Reading a Mixed Greasy and Charged Site: A Binder for an Alteromonas Peptidase S16 Protein

How does one small protein satisfy a surface that is greasy in one place and charged in the next? The target, a Peptidase S16 protein from Alteromonas (possibly one domain of it), poses that problem. Its helices and nearby loops offer oily side chains and prolines, edged with charge. Its strands and their loops mix more oily residues with arginine, lysine and glutamate, and leave backbone groups open to hydrogen bonding. The binder is a 64-residue minibinder. Every structure and every binding effect described here comes from computation, not from an experiment.

Target sequence: MSQSQVPLFPLSAHLLPEGRMYLRIFEPRYIRMVKQACAENTGFVMCMLNAKGDKSANEHIYPIGTFAHVVDFDLMDDGLLGIKVAGSHLVEVSNITSESDGLRLGQCTSLSDWPEDIDPKKIAPMDERLKEIFAKYEDISGLYDNPRFNDPLWVLRRWLELLPVDGGLKQQFLQHNDCSKLLNYLNALVP
Starting binder sequence: MPKDVIEFLKMILRKLIGNDDVDEEELEEFLDLWIFFLTYFFDADSEEGKRFQKLYDKIIKKIQ

Folding the sequences together gives this model.
């Protein structure tokens, strides 16, 4: 059997490793995707949208995404499916196809994690600012049972998720084997 | 340093956009939508997802 095709979920919100996201799902193809992932104990790729990309050529999906699993779900009042997903690791997506109902599939290659052991002093005050954001917004903090504000890579990933910038810029940071460009960017942005 | 989280987030947004291009009310509206966007999302192909994407793209264009 060839390398399994993995369902793709393209969206404007961005999920990174160890991140959490709450999704409200309307479309039958994505409801099917979630039910199948839960039944088979598998996952799907959370992809970043490229608003300028040609949708007919699947160029509206940036190549780096995050493999994710459903960690909770409920039935909403209006019959929508609410799910919480957890990001595990980065993947690069290729060879995108579509199933008969329009659900996209892609081949996925796992990307290496950032190998850095970052001095916690280098992310101050980003760590404290992130704590303040989490304390203010229960809808964000409620996604996490054990937020790791003492873990520099965890903090950097949460900041990259939070930034309201185009996925193309996030792709550039994620393409590098280390986080140095992201660290420099955030140090200039967060006082 | 800003004293509270809302003013801190507005400061970040102003840096990303450029201070001269956005009034205070637009900034507060975007901040509310940004927080909502981070905690709730509809799939990109739904009618609501498409409307949300247009608003997000409008704001991101100011940043990019």
């Amino acid at each position: 059997m060839s390398q399994s095709q993995v369902p793709l979920f393209p969206l404007s919100a961005h999920l990174l490793p160890e991140g959490r996201m709450y999704l409200r799902i309307f479309e039958p193809r994505y409801i099917r995707m979630v039910k199948q992932a839960c039944a088979e104990n598998t996952g799907f790729v959370m992809c970043m949208l490229n608003a300028k990309g040609d949708k007919s050529a699947n160029e509206h999906i940036y190549p780096i995404g995050t493999f994710a699993h459903v960690v909770d779900f409920d039935l909403m009042d209006d019959g929508l499916l609410g799910i919480k997903v957890a990001g595990s690791h980065l993947v690069e997506v290729s060879n995108i196809t579509s199933e008969s109902d329009g659900l996209r599939l892609g081949q996925c290659t796992s990307l290496s994690d950032w190998p850095e052991d970052i001095d916690p002093k280098k992310i101050a005050p980003m760590d404290e600012r992130l704590k303040e954001i989490f304390a203010k917004y229960e809808d964000i903090s409620g996604l996490y049972d054990n937020p790791r504000f003492n873990d520099p890579l965890w903090v950097l990933r949460r900041w990259l998720e939070l930034l309201p910038v185009d996925g193309g810029l996030k792709q550039q940071f994620l393409q590098h084997n280390d986080c140095s460009k992201l660290l420099n960017y955030l140090n200039a942005l967060v006082p | 340093m800003p004293k509270d989280v809302i003013e801190f987030l507005k400061m970040i947004l102003r840096k990303l956009i450029g201070n001269d291009d956005v009034d205070e009310e637009e900034l507060e509206e975007f901040l509310d939508l940004w927080i909502f966007f981070l905690t709730y999302f509809f799939d990109a192909d739904s009618e609501e997802g498409k409307r949300f994407q247009k608003l997000y793209d409008k704001i991101i264009k100011k940043i990019q």

In the starting model, the binder's helix 1 lies along target residues such as Arg129, Ile133, Leu189 and Pro191. Helix 2 reaches Leu162 and Pro164, and the loop after it, residues 40 to 45, meets the strands around Arg24. Each mutant below is compared with the incumbent, the best design so far.

Q: Tighter or looser binding after glutamine 64 to glutamate? Gln64 is the binder's last residue and has no steady contact with the target.
A: Neither, really; predicted binding is about the same, and the incumbent stays. Glu64 only grazes the target's Lys52. The charges are opposite, but so slight a contact probably adds little.

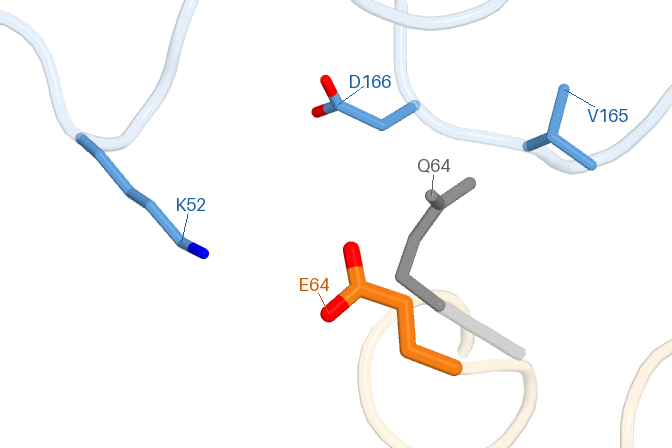
Glutamine 64 to glutamate, with target residues Lys52, Val165 and Asp166; old side chain gray, new one orange, target residues blue. Only one of the repeated predictions is pictured each time, with dashes for its possible hydrogen bonds; only those that persist from model to model count as bonds in the text.

Q: If a mutant combined methionine 1 to proline, tyrosine 40 to phenylalanine, phenylalanine 42 to leucine and aspartate 43 to tyrosine, would it lose grip on the target? Met1 touches Arg129 and Pro191, Tyr40 touches Tyr22, and Phe42 lies on Arg24 and Phe26. Asp43 meets Phe9 and Tyr30 but sits near the like-charged Glu27.
A: No, its predicted grip stays about the same, and the incumbent stays. Pro1 loses its contacts, Phe40 moves to Arg24, and Leu42 only brushes Arg24. Tyr43 rests on Phe9, Phe26 and Tyr30. Losing the like charge near Glu27 may offset the lost contacts, but the changes can't be separated.

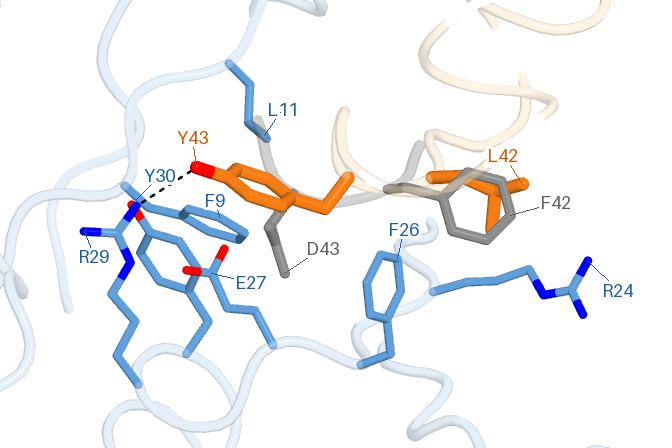
Aspartate 43 to tyrosine and phenylalanine 42 to leucine, near target residues Phe9, Arg24, Phe26, Glu27 and Tyr30.

Q: Is phenylalanine 42 to tryptophan expected to be affinity-enhancing or affinity-reducing? Phe42, in the loop, lies against the target's Arg24 and Phe26.
A: Expected to be neither; the incumbent stays. Trp42 touches Leu11, Ser12 and Arg24 only lightly. The larger aromatic ring seems to find no better surface here.

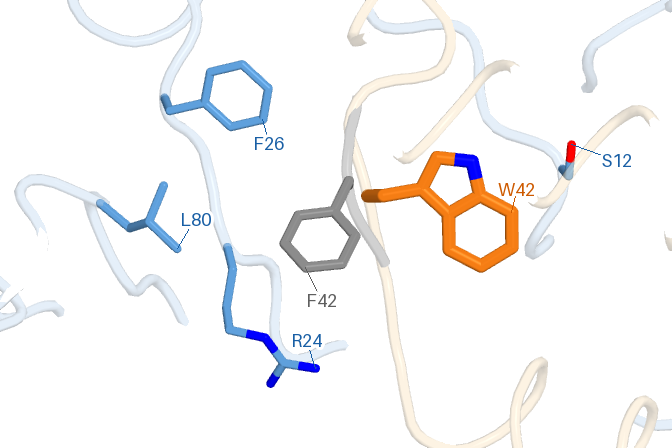
Phenylalanine 42 to tryptophan, with target residues Ser12, Arg24, Phe26 and Leu80.

Q: Tighter or looser binding after leucine 13 to proline, glutamate 48 to isoleucine, aspartate 57 to threonine and isoleucine 63 to leucine together? Leu13 in helix 1 lightly touches Pro164, Glu48 lightly touches Phe26, and Asp57 lightly touches Ala51. Ile63 lies on Pro164.
A: Looser, by a large predicted margin, and the incumbent stays. The model finds no reliable way to dock this mutant, so there are no new contacts to read. Proline tends to break helices, which makes Pro13 a suspect, but the group doesn't isolate it.

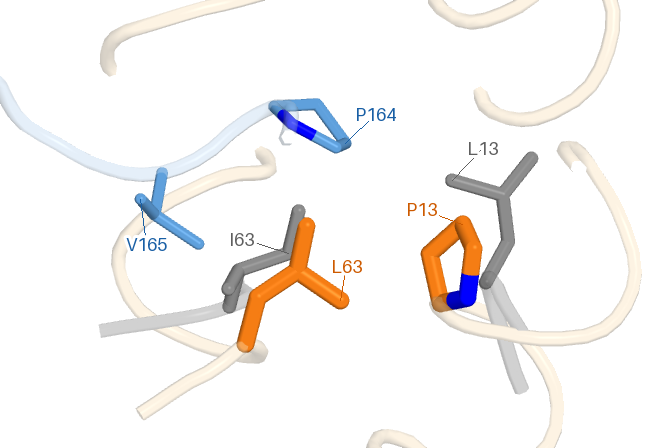
Isoleucine 63 to leucine and leucine 13 to proline, laid onto the earlier design's pose, with target residues Pro164 and Val165.

Q: If a mutant carried phenylalanine 30 to leucine, tyrosine 40 to aspartate, alanine 44 to serine and serine 46 to glutamate, would it lose grip on the target? Phe30 touches Pro164, Tyr40 touches Tyr22, Ala44 touches Leu49, and Ser46 grazes Phe26 and Glu27.
A: No, its predicted grip would tighten, and this mutant becomes the incumbent. Leu30 has no steady contact, and Ser44 only grazes Phe26 and Glu27. Asp40 lies lightly near Arg24 and Glu46 near Lys55. Asp43 gains a backbone-to-backbone hydrogen bond with Arg24, while Asp45 loses its salt bridge with Arg29. New acids beside basic residues may help, though no single change can take the credit.

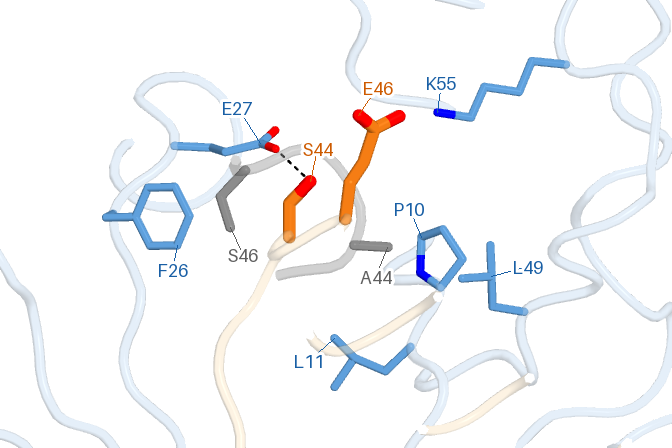
Alanine 44 to serine and serine 46 to glutamate, near target residues Leu11, Phe26, Glu27, Leu49 and Lys55.

Q: Is leucine 13 to valine expected to be affinity-enhancing or affinity-reducing? Leu13 makes only a light contact with Pro164.
A: Expected to be reducing, and the incumbent stays. Val13 has no steady contact with the target. The shorter side chain probably falls short of Pro164.

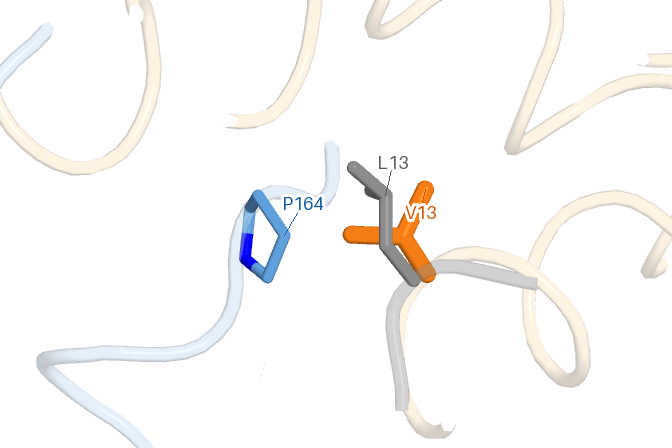
Leucine 13 to valine, with target residue Pro164.

Q: Tighter or looser binding after phenylalanine 42 to leucine, this time alone? Phe42 still lies on Arg24 and Phe26.
A: Neither, really; predicted binding is about the same, and the incumbent stays. Leu42 keeps Arg24 but loses Phe26. The aromatic ring appears dispensable here.

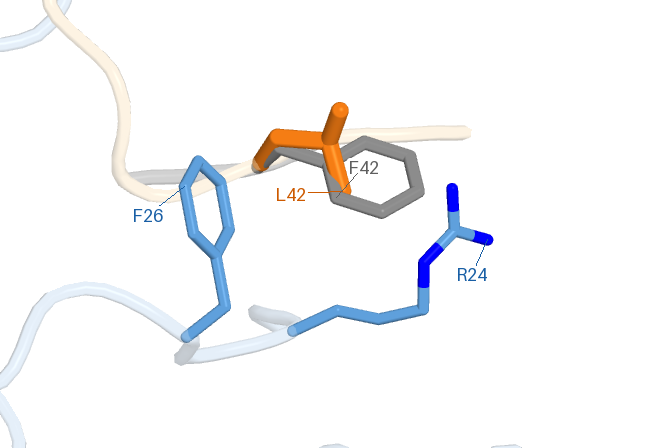
Phenylalanine 42 to leucine, with target residues Arg24 and Phe26.

Q: If phenylalanine 42 to tyrosine, glutamate 46 to tyrosine, phenylalanine 52 to leucine and tyrosine 56 to lysine were made together, would the mutant lose grip? Phe42 lies on Arg24 and Phe26, Glu46 grazes Lys55, and Phe52 touches Ser12. Tyr56 covers Pro164, Val165 and Asp166.
A: No, its predicted grip stays about the same, and so does the incumbent. Tyr42 lightly touches Leu11, Leu23 and Arg24, Tyr46 still grazes Lys55, and Leu52 keeps Ser12. The side chain of Lys56 hydrogen-bonds to the backbone of Ser12 and keeps Pro164 and Val165. Phe41 loses its backbone hydrogen bond with Arg24, so gains and losses may cancel.

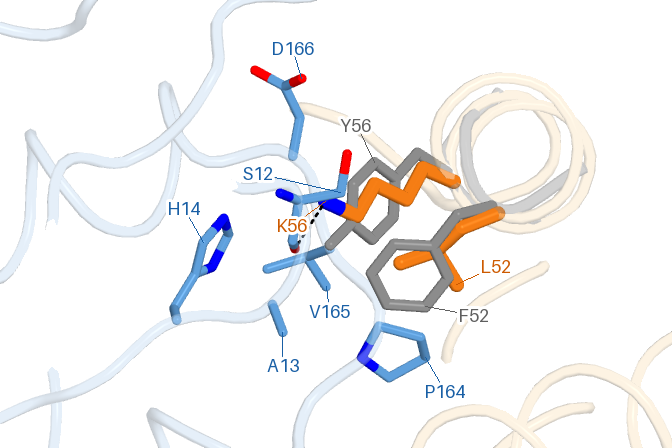
Tyrosine 56 to lysine and phenylalanine 52 to leucine, near target residues Ser12, Ala13, Pro164, Val165 and Asp166.

Q: Is lysine 61 to glycine expected to be affinity-enhancing or affinity-reducing? Lys61, in helix 3, has no steady contact with the target.
A: Expected to be neither; the incumbent stays. Gly61 has no steady contact either, which fits a position that does little at the interface.

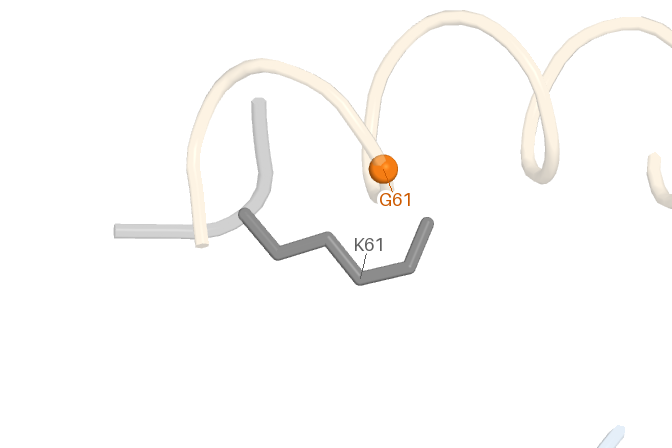
Lysine 61 to glycine, with the old binder laid onto the new pose and no target residue close enough to be drawn.

Q: Tighter or looser binding after isoleucine 12 to valine, lysine 15 to isoleucine, phenylalanine 42 to methionine and lysine 62 to tyrosine? Ile12 lies on Trp159 and Leu189. The side chain of Lys15 hydrogen-bonds to the backbone of Ala188 and Leu189. Phe42 lies on Arg24 and Phe26, and Lys62 grazes Leu169.
A: Looser, by a large predicted margin, and the incumbent stays. The model can't settle on a pose, so new contacts can't be read. Isoleucine's side chain can't replace the hydrogen bonds of Lys15, a possible cause among four changes.

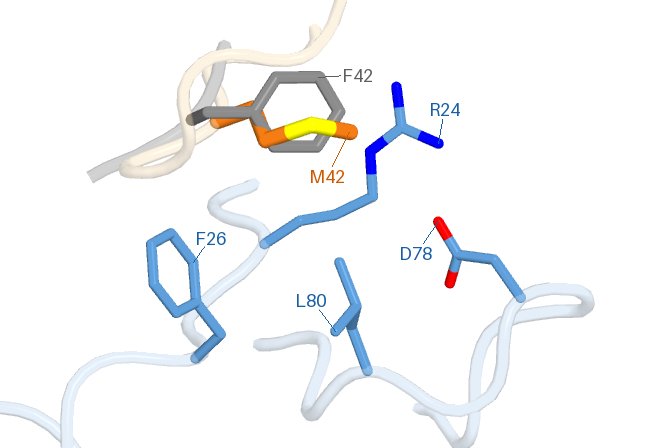
Phenylalanine 42 to methionine, with target residues Arg24, Phe26, Asp78 and Leu80.

Q: If proline 2 to lysine, isoleucine 6 to lysine, phenylalanine 8 to leucine and serine 44 to alanine were combined, would the mutant lose grip? Pro2 grazes Arg129, Ile6 lies on Lys136, and Ser44 grazes Phe26 and Glu27. Phe8 covers Arg129, Trp159, Val190 and Pro191.
A: No, its predicted grip stays about the same, and the incumbent stays. Lys2 grazes Glu132 and Lys6 has no steady contact. Leu8 touches Arg129, Ile133 and Pro191, while Ala44 meets Phe9 and Ile25 and bonds backbone-to-backbone with Arg24. Leucine, still oily, may partly stand in for Phe8.

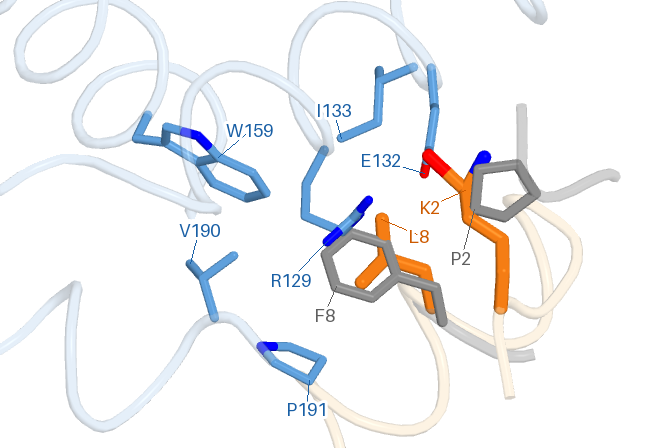
Phenylalanine 8 to leucine and proline 2 to lysine, near target residues Arg129, Glu132, Ile133, Trp159 and Pro191.

Q: Is isoleucine 35 to lysine expected to be affinity-enhancing or affinity-reducing? Ile35, in helix 2, lies against the target's Tyr137.
A: Expected to be reducing, and the incumbent stays. Lys35 still touches Tyr137, so the contact survives in changed form. A charged side chain probably suits this oily, aromatic contact less well.

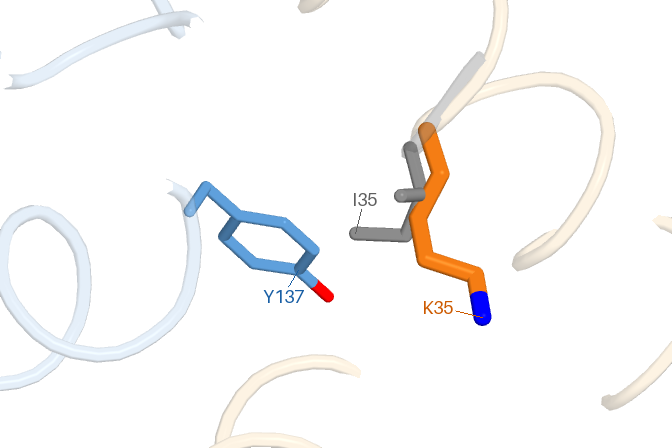
Isoleucine 35 to lysine, with target residue Tyr137.

Q: Tighter or looser binding after phenylalanine 42 to proline? Phe42 again lies on Arg24 and Phe26.
A: Tighter, by prediction, and this mutant becomes the incumbent. Pro42 itself only brushes Leu11, Leu23 and Arg24. Its neighbors gain instead: Phe41 reaches Tyr22 and Asp45 reaches Leu11. Proline's stiffness may help hold the loop in place, something the other residues tried here can't offer.

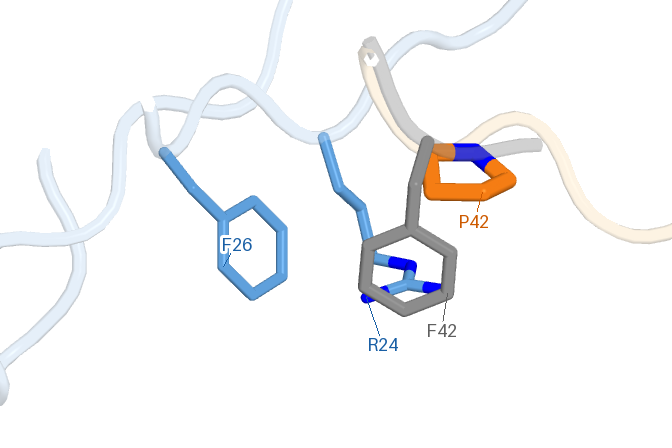
Phenylalanine 42 to proline, with target residues Arg24 and Phe26.

Q: If the isoleucine 60 to methionine mutant were made, would it lose grip on the target? In the incumbent, Ile60 in helix 3 has no steady contact.
A: Yes, its predicted grip would loosen greatly, and the incumbent stays. Met60 has no steady contact either. Elsewhere Trp34 loses Leu162 and Phe37 loses Ala13, but the contacts don't show why this change would cause that.

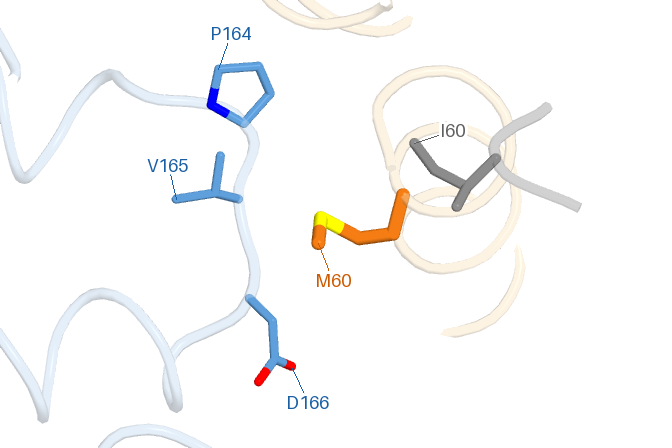
Isoleucine 60 to methionine, with the old binder laid onto the new pose and target residues Pro164, Val165 and Asp166.

Q: Is the set threonine 39 to valine, aspartate 43 to glutamate, serine 44 to threonine and aspartate 45 to threonine expected to be affinity-enhancing or affinity-reducing? Thr39 touches Tyr137 and Asp139, and Ser44 grazes Leu11 and Glu27. The side chain of Asp43 hydrogen-bonds to the backbone of Phe26 and Glu27, and that of Asp45 to Ser12 and the backbone of Ala13.
A: Expected to be strongly reducing, and the incumbent stays. The pose shifts. Val39 touches Asp139 and Ile140, Glu43 keeps only Phe26, and Thr44 and Thr45 have no steady contact. Losing the two aspartates' hydrogen bonds is a likely factor, but the share of each change is unknown.

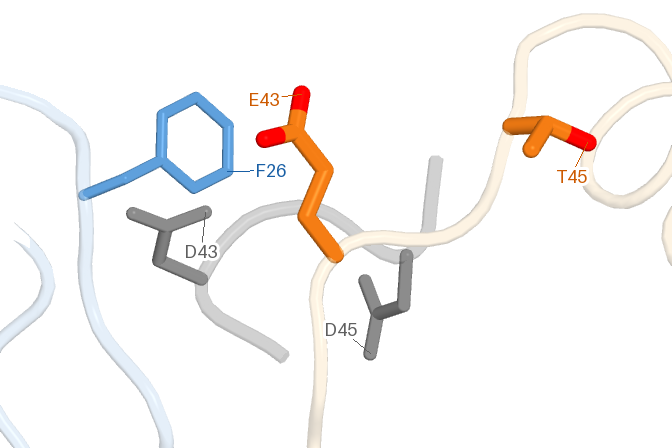
Aspartate 43 to glutamate and aspartate 45 to threonine, with the old binder laid onto the new pose and target residue Phe26.

Q: Tighter or looser binding after phenylalanine 8 to arginine? Phe8 covers Arg129, Trp159, Val190 and Pro191.
A: Looser, by a large predicted margin, and the incumbent stays. Arg8 forms a salt bridge with Glu132 but sits beside the like-charged Arg129, and it loses Trp159, Val190 and Pro191. One salt bridge probably doesn't repay the lost oily contact.

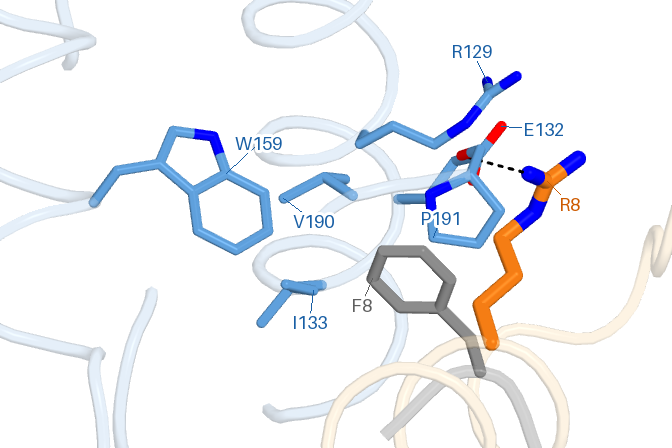
Phenylalanine 8 to arginine, near target residues Arg129, Glu132, Trp159, Val190 and Pro191.

Q: If tryptophan 34 to serine, proline 42 to aspartate, serine 44 to valine and aspartate 45 to phenylalanine were made together, would the mutant lose grip? Trp34 lies on Leu162 and Pro164, and its side chain hydrogen-bonds to the backbone of Leu162. Pro42 and Ser44 make light contacts, and Asp45 holds Ser12 and Ala13.
A: Yes, its predicted grip would loosen greatly, and the incumbent stays. No dependable pose emerges, so new contacts can't be read. Serine is far too small to fill tryptophan's place, a plausible but unisolated cause.

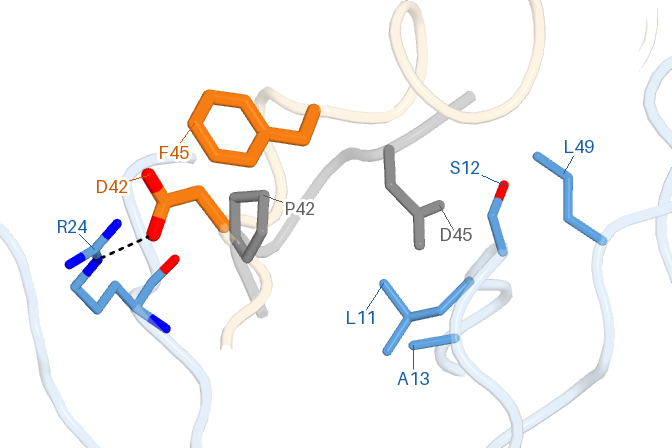
Aspartate 45 to phenylalanine and proline 42 to aspartate, near target residues Leu11, Ser12, Ala13, Arg24 and Leu49.

Q: Is the set phenylalanine 8 to tryptophan, leucine 13 to phenylalanine, leucine 16 to alanine and aspartate 45 to glutamate expected to be affinity-enhancing or affinity-reducing? Phe8 covers Trp159 and Pro191, and Leu13 grazes Pro164. Leu16 lies on Pro164, Val165 and Leu189, and Asp45 bonds to Ser12 and Ala13.
A: Expected to be strongly reducing, and the incumbent stays. The pose shifts. Trp8 hydrogen-bonds to Glu132 and Phe13 lies on Pro164, but Ala16 keeps only Leu189, and Glu45 sits near the like-charged Glu27. The smaller Ala16 and the misplaced charge may both cost binding, though the group can't divide the blame.

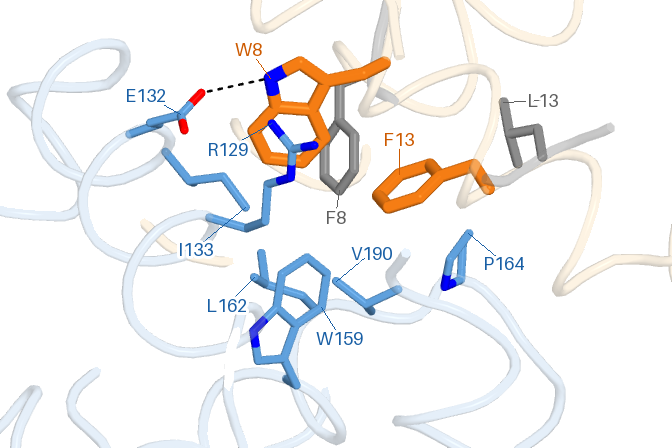
Phenylalanine 8 to tryptophan and leucine 13 to phenylalanine, near target residues Arg129, Glu132, Trp159 and Pro164.

The best design overall is therefore the phenylalanine 42 to proline mutant, which also carries Leu30, Asp40, Ser44 and Glu46. It is predicted to bind far better than the start. In its final model, Asp40 pairs with the target's Arg24 and Glu46 with Lys55.

Final binder sequence: MPKDVIEFLKMILRKLIGNDDVDEEELEELLDLWIFFLTDFPDSDEEEGKRFQKLYDKIIKKIQ

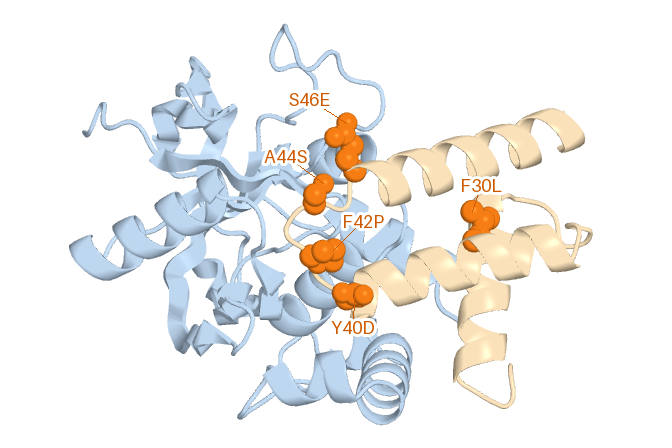
The whole final complex, target pale blue and binder pale orange, with side chains that differ from the start as orange spheres.

What does this target want from a binder? The predictions favor an oily face on helix 1. Position 8 suits phenylalanine; leucine is tolerated in company, but arginine is strongly disfavored. Position 13 favors leucine over the shorter valine. On helix 2, position 35 favors isoleucine over lysine, and Trp34 looks valuable on Leu162 and Pro164, though it was only changed within a group. The loop favors proline at 42, where tryptophan and leucine bring no gain over phenylalanine. Aspartates at 43 and 45 appear to suit the exposed backbone near the strands, and acids at 40 and 46 suit Arg24 and Lys55, but those lessons also rest on grouped changes. Position 60 favors isoleucine over methionine for reasons the contacts don't reveal, while positions 61 and 64 seem permissive. Above all, avoid placing charge on the oily contacts at 8 and 35, and be wary of disturbing the loop's aspartates.